Scientist: A tryptophan sits in a loop of this target, with the binder's hydrophobic side chains gathered against it. The target is a U2A'/phosphoprotein 32 family A C-terminal domain-containing protein from Cucujiformia.

Its sequence is: MAKRLTEEMVIARTKISDLSKVKRLNCWGSELVDISLLRKIPNVEVLSLSINKINSLADFQYCKRLEELYIRQNDIRDLNEVVYLQNLSNLKNLWLGENPCSNTEGYRRAVLKALPQLQKLDNIAVTQEELRDAQRNGRTLCHPDDVQDDSEEEYPSTPPQYSQINTRYQEYSEPEYSPVQRSPPRQEREFVTLTSNV

The starting minibinder is: SDNMTEEEEAVARKAFIQELVKIIKGAKDKEKKLIKTLANESYAEKLAKKLGISIWQLKKLMATTTFAEVEKAYKANQ

A model of the two together, with the target as the first chain:
Amino acid sequence: MAKRLTEEMVIARTKISDLSKVKRLNCWGSELVDISLLRKIPNVEVLSLSINKINSLADFQYCKRLEELYIRQNDIRDLNEVVYLQNLSNLKNLWLGENPCSNTEGYRRAVLKALPQLQKLDNIAVTQEELRDAQRNGRTLCHPDDVQDDSEEEYPSTPPQYSQINTRYQEYSEPEYSPVQRSPPRQEREFVTLTSNV
Amino acid sequence: SDNMTEEEEAVARKAFIQELVKIIKGAKDKEKKLIKTLANESYAEKLAKKLGISIWQLKKLMATTTFAEVEKAYKANQ
């Protein structure tokens, strides 16, 4: 049942057979779930994947030149997924609305705190004052992979509580990286029950 | 090239939405009909030509237009 982004699809949509030369790709409304092919499209700058069934942002971290990501109306449930986009220094426009994660309290502030490089979020321009507000008042998101690696023990899925954690483990200046890969979001049903179509 | 000014985009978006209203007229599942129609690359290319915009400009409108906007325009035309 999981539809996969394929090379054939990309070539048909872009008319470019060398995936490394693809700068813009639109697979809007294509019922996609598996976009792992993005690992072979590293130079993409504009990516329109709105109205699909994508449930993780992990594969976008390979698209280091990405400037615009339209992923409205997908199935991203865990707002922490946004942290996968953090090192995309060229990312200026993000549309993540109408995902289960976008119903999270404090959603916009948390996203802008994690992604201060954004100039537009959900088609609403980002101001410097808004960015400062997000830095002061936004929830701190945790990289999905780092949360699992940093615990080193069984650590149940925990709401973002990073303000309580930072003093327990930061007595020393420890390395900031985590070598272990993240798990996909495992939160089954959770609170994301917004399924009404309108 | 593929970038529109705010004013050009507003004009193109209005024309685009009116074409989408035509697509959903009479459909039982309006959103499904819209998605199926616009996902067809041949149709999208013809629509871009009809609107006098590039295929990429059209795809940008697709990415930034919501079904609620189309439905609002549909109801306003009744």

Colleague: That tryptophan is the target's W28. Every structure and outcome we discuss is computed, and none is measured.

Scientist: All mutations are in the binder, and the starting sequence is our working design. What about K28→P, D29→N and E31→R? The first two are loop positions without steady contacts; E31, in helix 2, hydrogen-bonds to target Q73.

Colleague: That variant is predicted to bind much more weakly, and has no reliable pose. Reversing the charge at position 31 or reshaping the loop could be responsible.

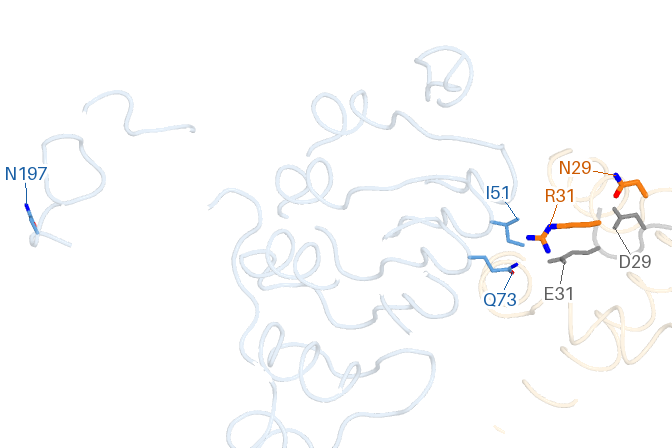
E31→R and D29→N with target I51 and Q73, showing old side chains in gray, new ones in orange and target residues in blue. Each close-up shows one of several predicted models, with close polar atoms joined by dashes; only those that persist from model to model count as bonds in the text.

Scientist: And E45→Q with T64→V? E45 has no lasting partner, while T64 in helix 4 rests against target Y70 and W95.

Colleague: A predicted loss, with the binder's placement uncertain. Valine keeps threonine's shape without its hydroxyl, so that group may matter, though the mutations aren't separated.

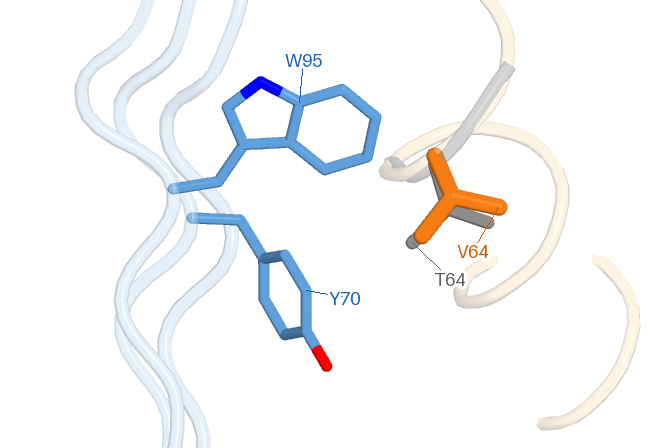
T64→V, overlaid on the earlier pose, with target Y70 and W95.

Scientist: How about A39→H and E45→R? Of the two, only A39 reaches the target, grazing W28 and G29.

Colleague: The pair underperforms in silico. No clear binding mode emerges; histidine may be too bulky beside that loop.

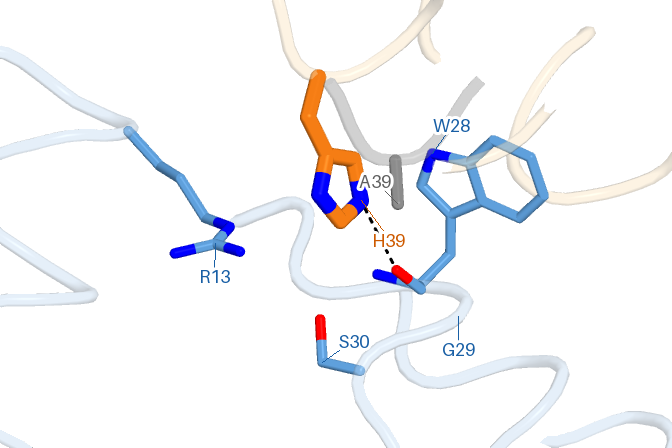
A39→H near target W28 and G29.

Scientist: Take E31→D, I35→V and K60→E. E31 bonds to target Q73, I35 lies against target W28 and I51, and K60 meets target E68 and Y70.

Colleague: These are expected to hurt badly, and the complex is poorly defined. Glutamate at 60 would turn the salt bridge with E68 into repulsion, and both shortened side chains might lose their reach.

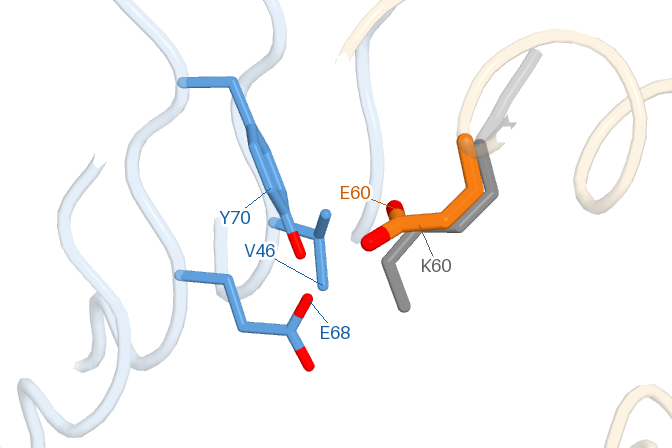
K60→E on the earlier pose, with target E68 and Y70.

Scientist: What of A39→V, E41→K and E71→S? A39 brushes target W28, E41 in helix 3 forms a salt bridge with target R13, and E71 has no steady partner.

Colleague: A large predicted loss, without a dependable pose. Lysine facing the positive R13 is a plausible cause. We still have the starting sequence as the working design.

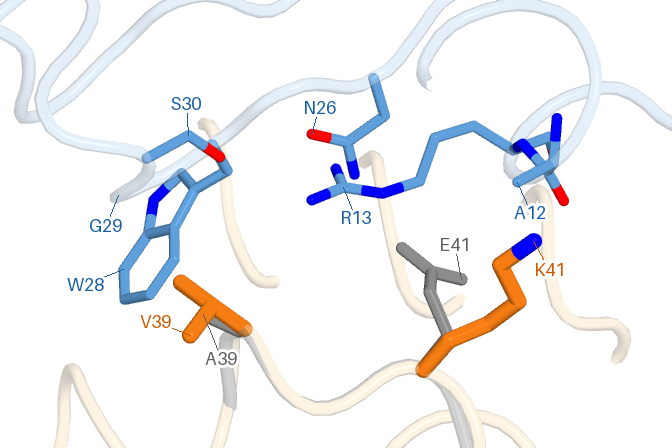
A39→V and E41→K on the earlier pose, with target R13 and W28.

Scientist: And L20→A, K59→Y and N77→Q? Only K59, in helix 4, has a steady contact, against target N26.

Colleague: This variant is predicted to bind much more tightly and becomes the working design. Y59 still lies on N26, binder W56 now joins it, and binder A39 settles against target W28. A flat ring may cover that strand better than a flexible lysine, but the three mutations share the credit.

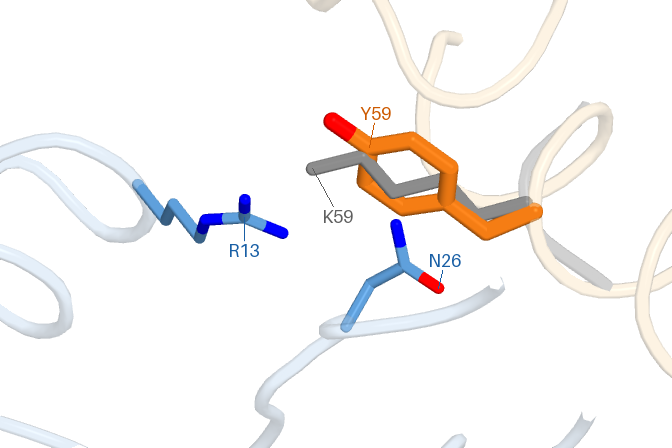
K59→Y with target R13 and N26.

Scientist: From there, E41→Y, E45→K and Y59→I? The old residues respectively pair with target R13, graze target K15 and cover target N26.

Colleague: They are predicted to be very damaging, leaving no trustworthy placement. Removing two acids near positive target residues probably costs attraction, and losing the ring at 59 may add to that.

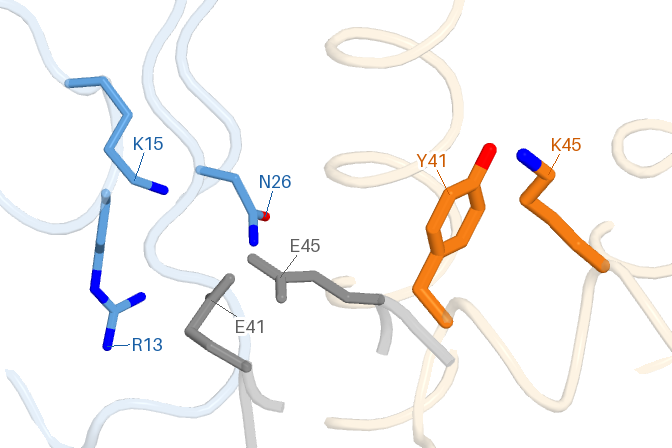
E41→Y and E45→K on the earlier pose, with target R13 and K15.

Scientist: Consider D2→E, E31→R and A63→R. D2 forms a salt bridge with target R24, E31 bonds to target Q73, and A63 sits on target Y70.

Colleague: That underperforms badly in silico. The binder shifts, and its E2 touches R24 without the salt bridge. Its R31 keeps Q73 and pairs with target E98, but approaches the positive target R72. R63 stays on Y70, though its bulk may be what pulls binder T64 off target W95.

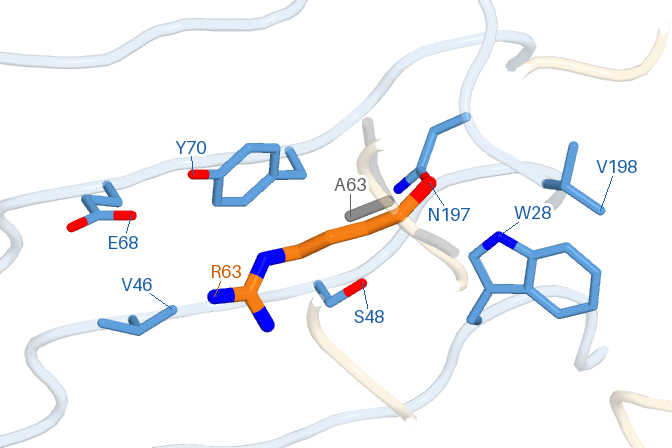
A63→R with target W28, E68 and Y70.

Scientist: What about D2→W, W56→E and A63→Y? D2 and A63 meet target R24 and Y70, and W56 spreads across target R24, L25, N26 and V46.

Colleague: Binding is predicted to be far weaker, with no settled arrangement. Glutamate probably cannot replace tryptophan's broad cover of those strands, and tyrosine may crowd position 63.

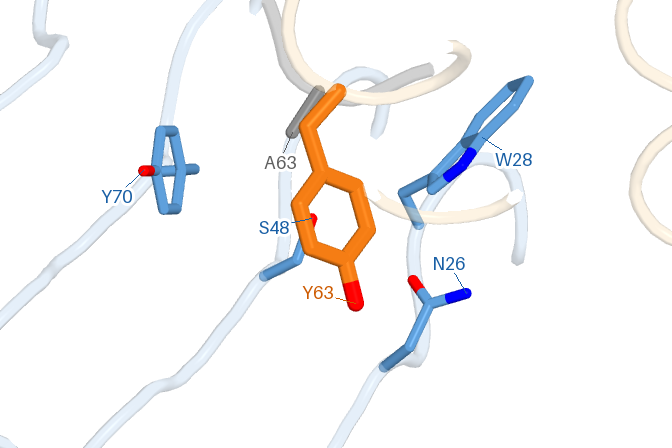
A63→Y with target W28, S48 and Y70.

Scientist: And W56→F, K60→R and T66→I? W56 covers that same patch, K60 now leans on target Y70, and loop residue T66 touches target R72 and W95.

Colleague: They are expected to hurt. In a shifted pose, F56 keeps only R24 and I66 only W95, while R60 forms a salt bridge with target E68. Hydrogen bonds to target Q73 and R72 disappear. The bridge apparently cannot repay the lost contacts.

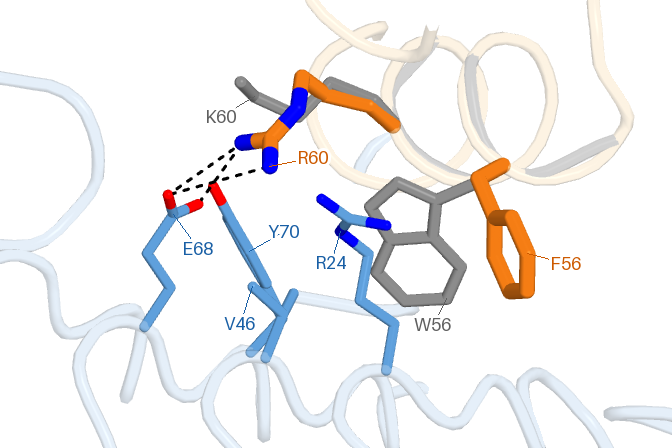
W56→F and K60→R with target R24 and E68, the old binder overlaid on the new pose.

Scientist: Suppose I35→W and Y59→L, where I35 meets target W28 and I51, and Y59 meets target N26?

Colleague: The predicted loss is large, and the binder cannot be placed reliably. Tryptophan may overfill the space at 35, while leucine lacks tyrosine's flat face.

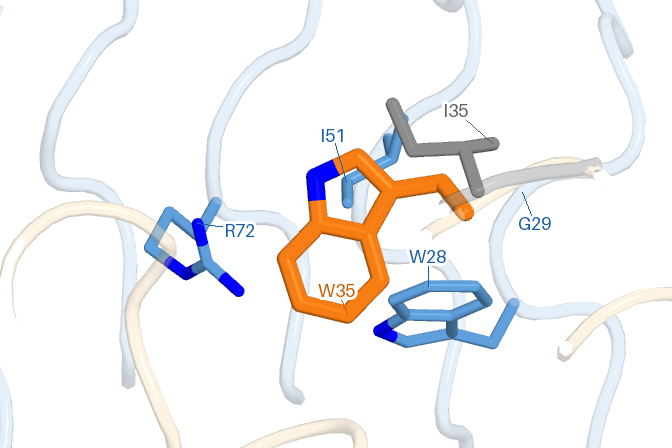
I35→W on the earlier pose, with target W28 and I51.

Scientist: How do L34→I, K60→L and A63→V fare? L34 has no regular contact; the others both touch target Y70.

Colleague: They are predicted to be strongly damaging. V63 holds Y70, but L60 only skims it, as I34 does target W28. The binder moves, gaining a salt bridge from its E45 to target K15 but losing its T65 backbone bond to target R72. Branched valine may need more room than position 63 offers.

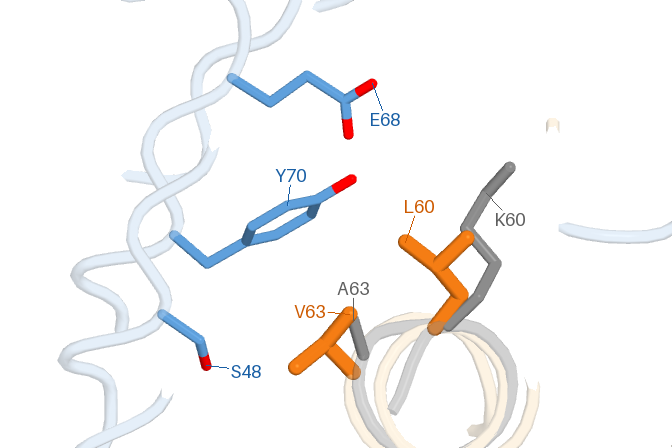
A63→V and K60→L with target E68 and Y70, the old binder overlaid on the new pose.

Scientist: What about D2→E and E31→Y, changing the partners of target R24 and Q73?

Colleague: The variant is predicted to bind far more weakly. Both the salt bridge and the hydrogen bond survive, although the binder shifts and its A39 loses its packing against target W28. The contacts don't explain so large a drop.

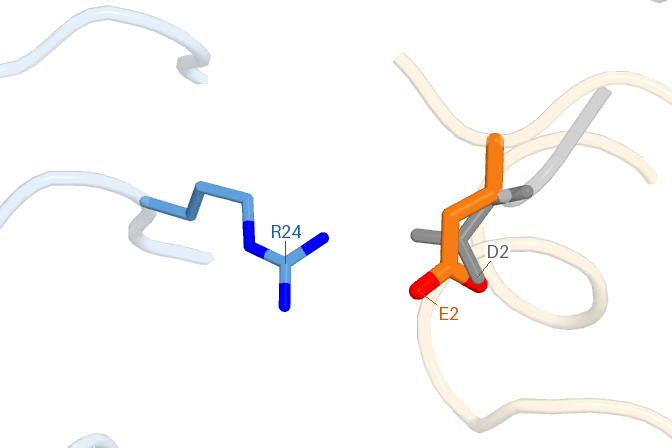
D2→E with target R24, the old binder overlaid on the new pose.

Scientist: And I35→F with W56→L? These sit against the target's W28 and I51, and its strands around N26, respectively.

Colleague: A heavy predicted loss, with no convincing pose. Both positions stay hydrophobic, which suggests that size and shape matter at one or both.

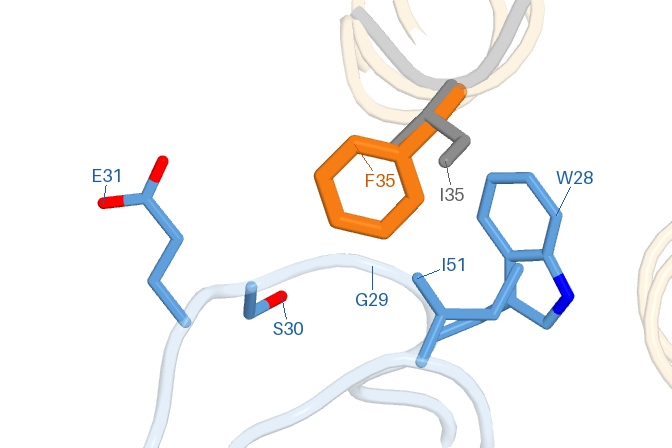
I35→F on the earlier pose, with target W28, G29 and I51.

Scientist: What about K28→P in the loop and S42→A in helix 3? Neither old residue holds a steady contact.

Colleague: This outperforms the working design in silico and takes its place. Neither new residue engages the target, but binder E41 gains a hydrogen bond to target N26. Proline may stiffen the loop and alanine stabilize the helix. The same proline appeared with D29→N and E31→R, so suspicion for that earlier loss falls more on them.

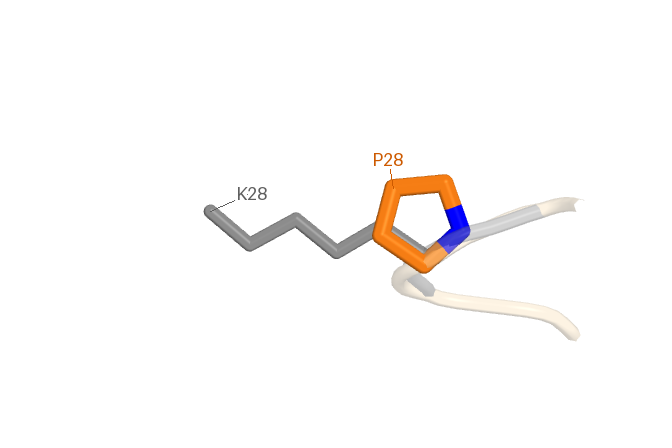
K28→P, the old binder overlaid on the new pose, with no target residue near enough to draw.

Scientist: Then E31→Q and I35→Q? E31 bonds to target Q73, and I35 now nestles against target W28, G29 and I51.

Colleague: Weaker binding is predicted. The pose changes, and Q31 hardly reaches Q73. Q35 bonds to the backbone of G29 and keeps I51, but leaves W28. A polar amide probably suits that tryptophan less well than isoleucine does.

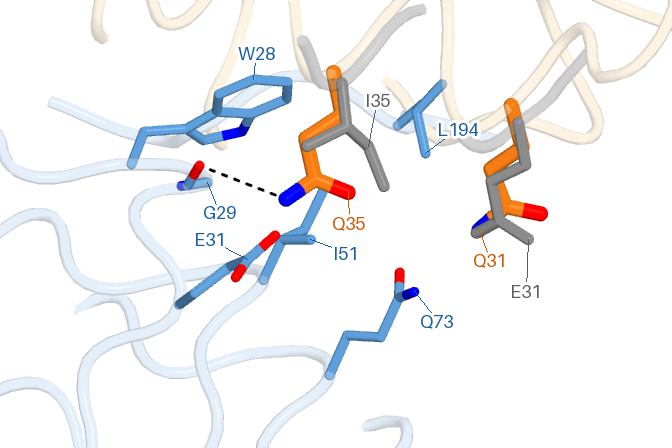
I35→Q and E31→Q with target W28, G29, I51 and Q73.

Scientist: And T64→L with T65→F? T64 contacts target Y70 and W95, and T65's backbone bonds to target R72.

Colleague: Together they are expected to hurt. L64 trades Y70 for target N123, and F65 keeps its bond while reaching target W28. However, binder E41, K60 and M62 lose polar links to target N26, E68 and R72, respectively. The added hydrophobic contact seems not to compensate.

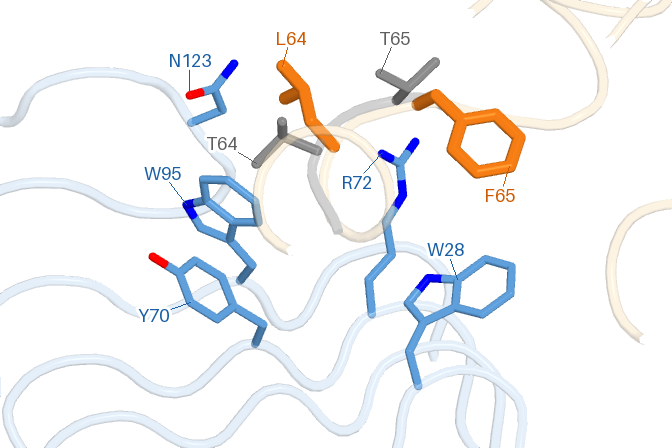
T64→L and T65→F with target W28, Y70, R72, W95 and N123.

Scientist: What of Y59→T, K60→G and T64→Q? Y59 covers target N26, K60 pairs with target E68, and T64 touches target Y70 and W95.

Colleague: That underperforms by a wide margin in silico. T59 hydrogen-bonds to N26 and touches target S48, but G60 has no partner and Q64 keeps only W95. The binder shifts, losing hydrogen bonds elsewhere. Glycine may also loosen helix 4. The working design stands.

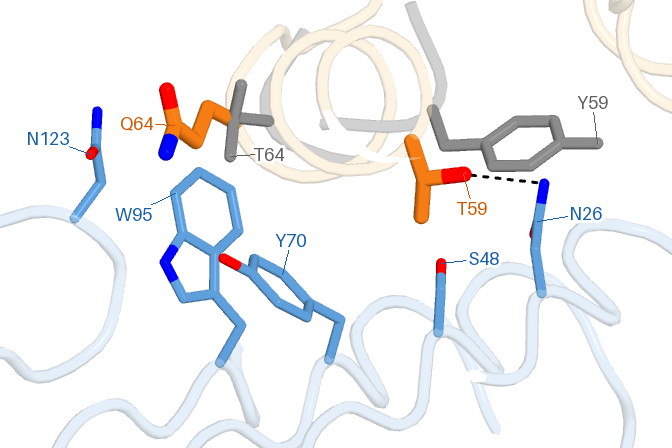
T64→Q and Y59→T with target N26, S48, Y70 and W95.

Scientist: Which design comes out best overall?

Colleague: The one carrying L20→A, K28→P, S42→A, K59→Y and N77→Q, predicted to bind much more tightly than the start: SDNMTEEEEAVARKAFIQEAVKIIKGAPDKEKKLIKTLANEAYAEKLAKKLGISIWQLYKLMATTTFAEVEKAYKAQQ

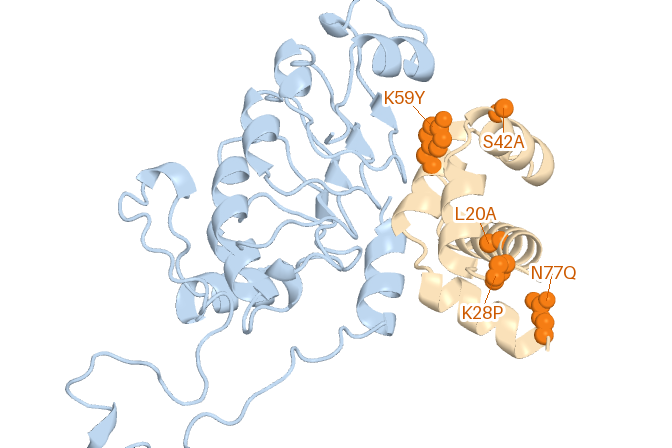
The final complex, with the target pale blue, the binder pale orange and the changed side chains as orange spheres.

Scientist: So what does this target want from a binder?

Colleague: The predictions favor hydrophobic cover for target W28, from binder I35, L38, A39 and M62, and broad aromatics, binder W56 and Y59, over the strands around target N26. They favor small residues, binder A63 and T64, against target Y70, with the nearby backbone bonding to target R72. Around these, binder D2, E41 and K60 complement the charges of target R24, R13 and E68, and binder E31 bonds to target Q73.

They argue against reversing those charges, shrinking the aromatics, replacing I35, or adding bulk at binder positions 39, 63 and 64. Substitutions that may steady the fold away from the interface are worth considering. Since every variant combines mutations, each single-position preference remains an inference.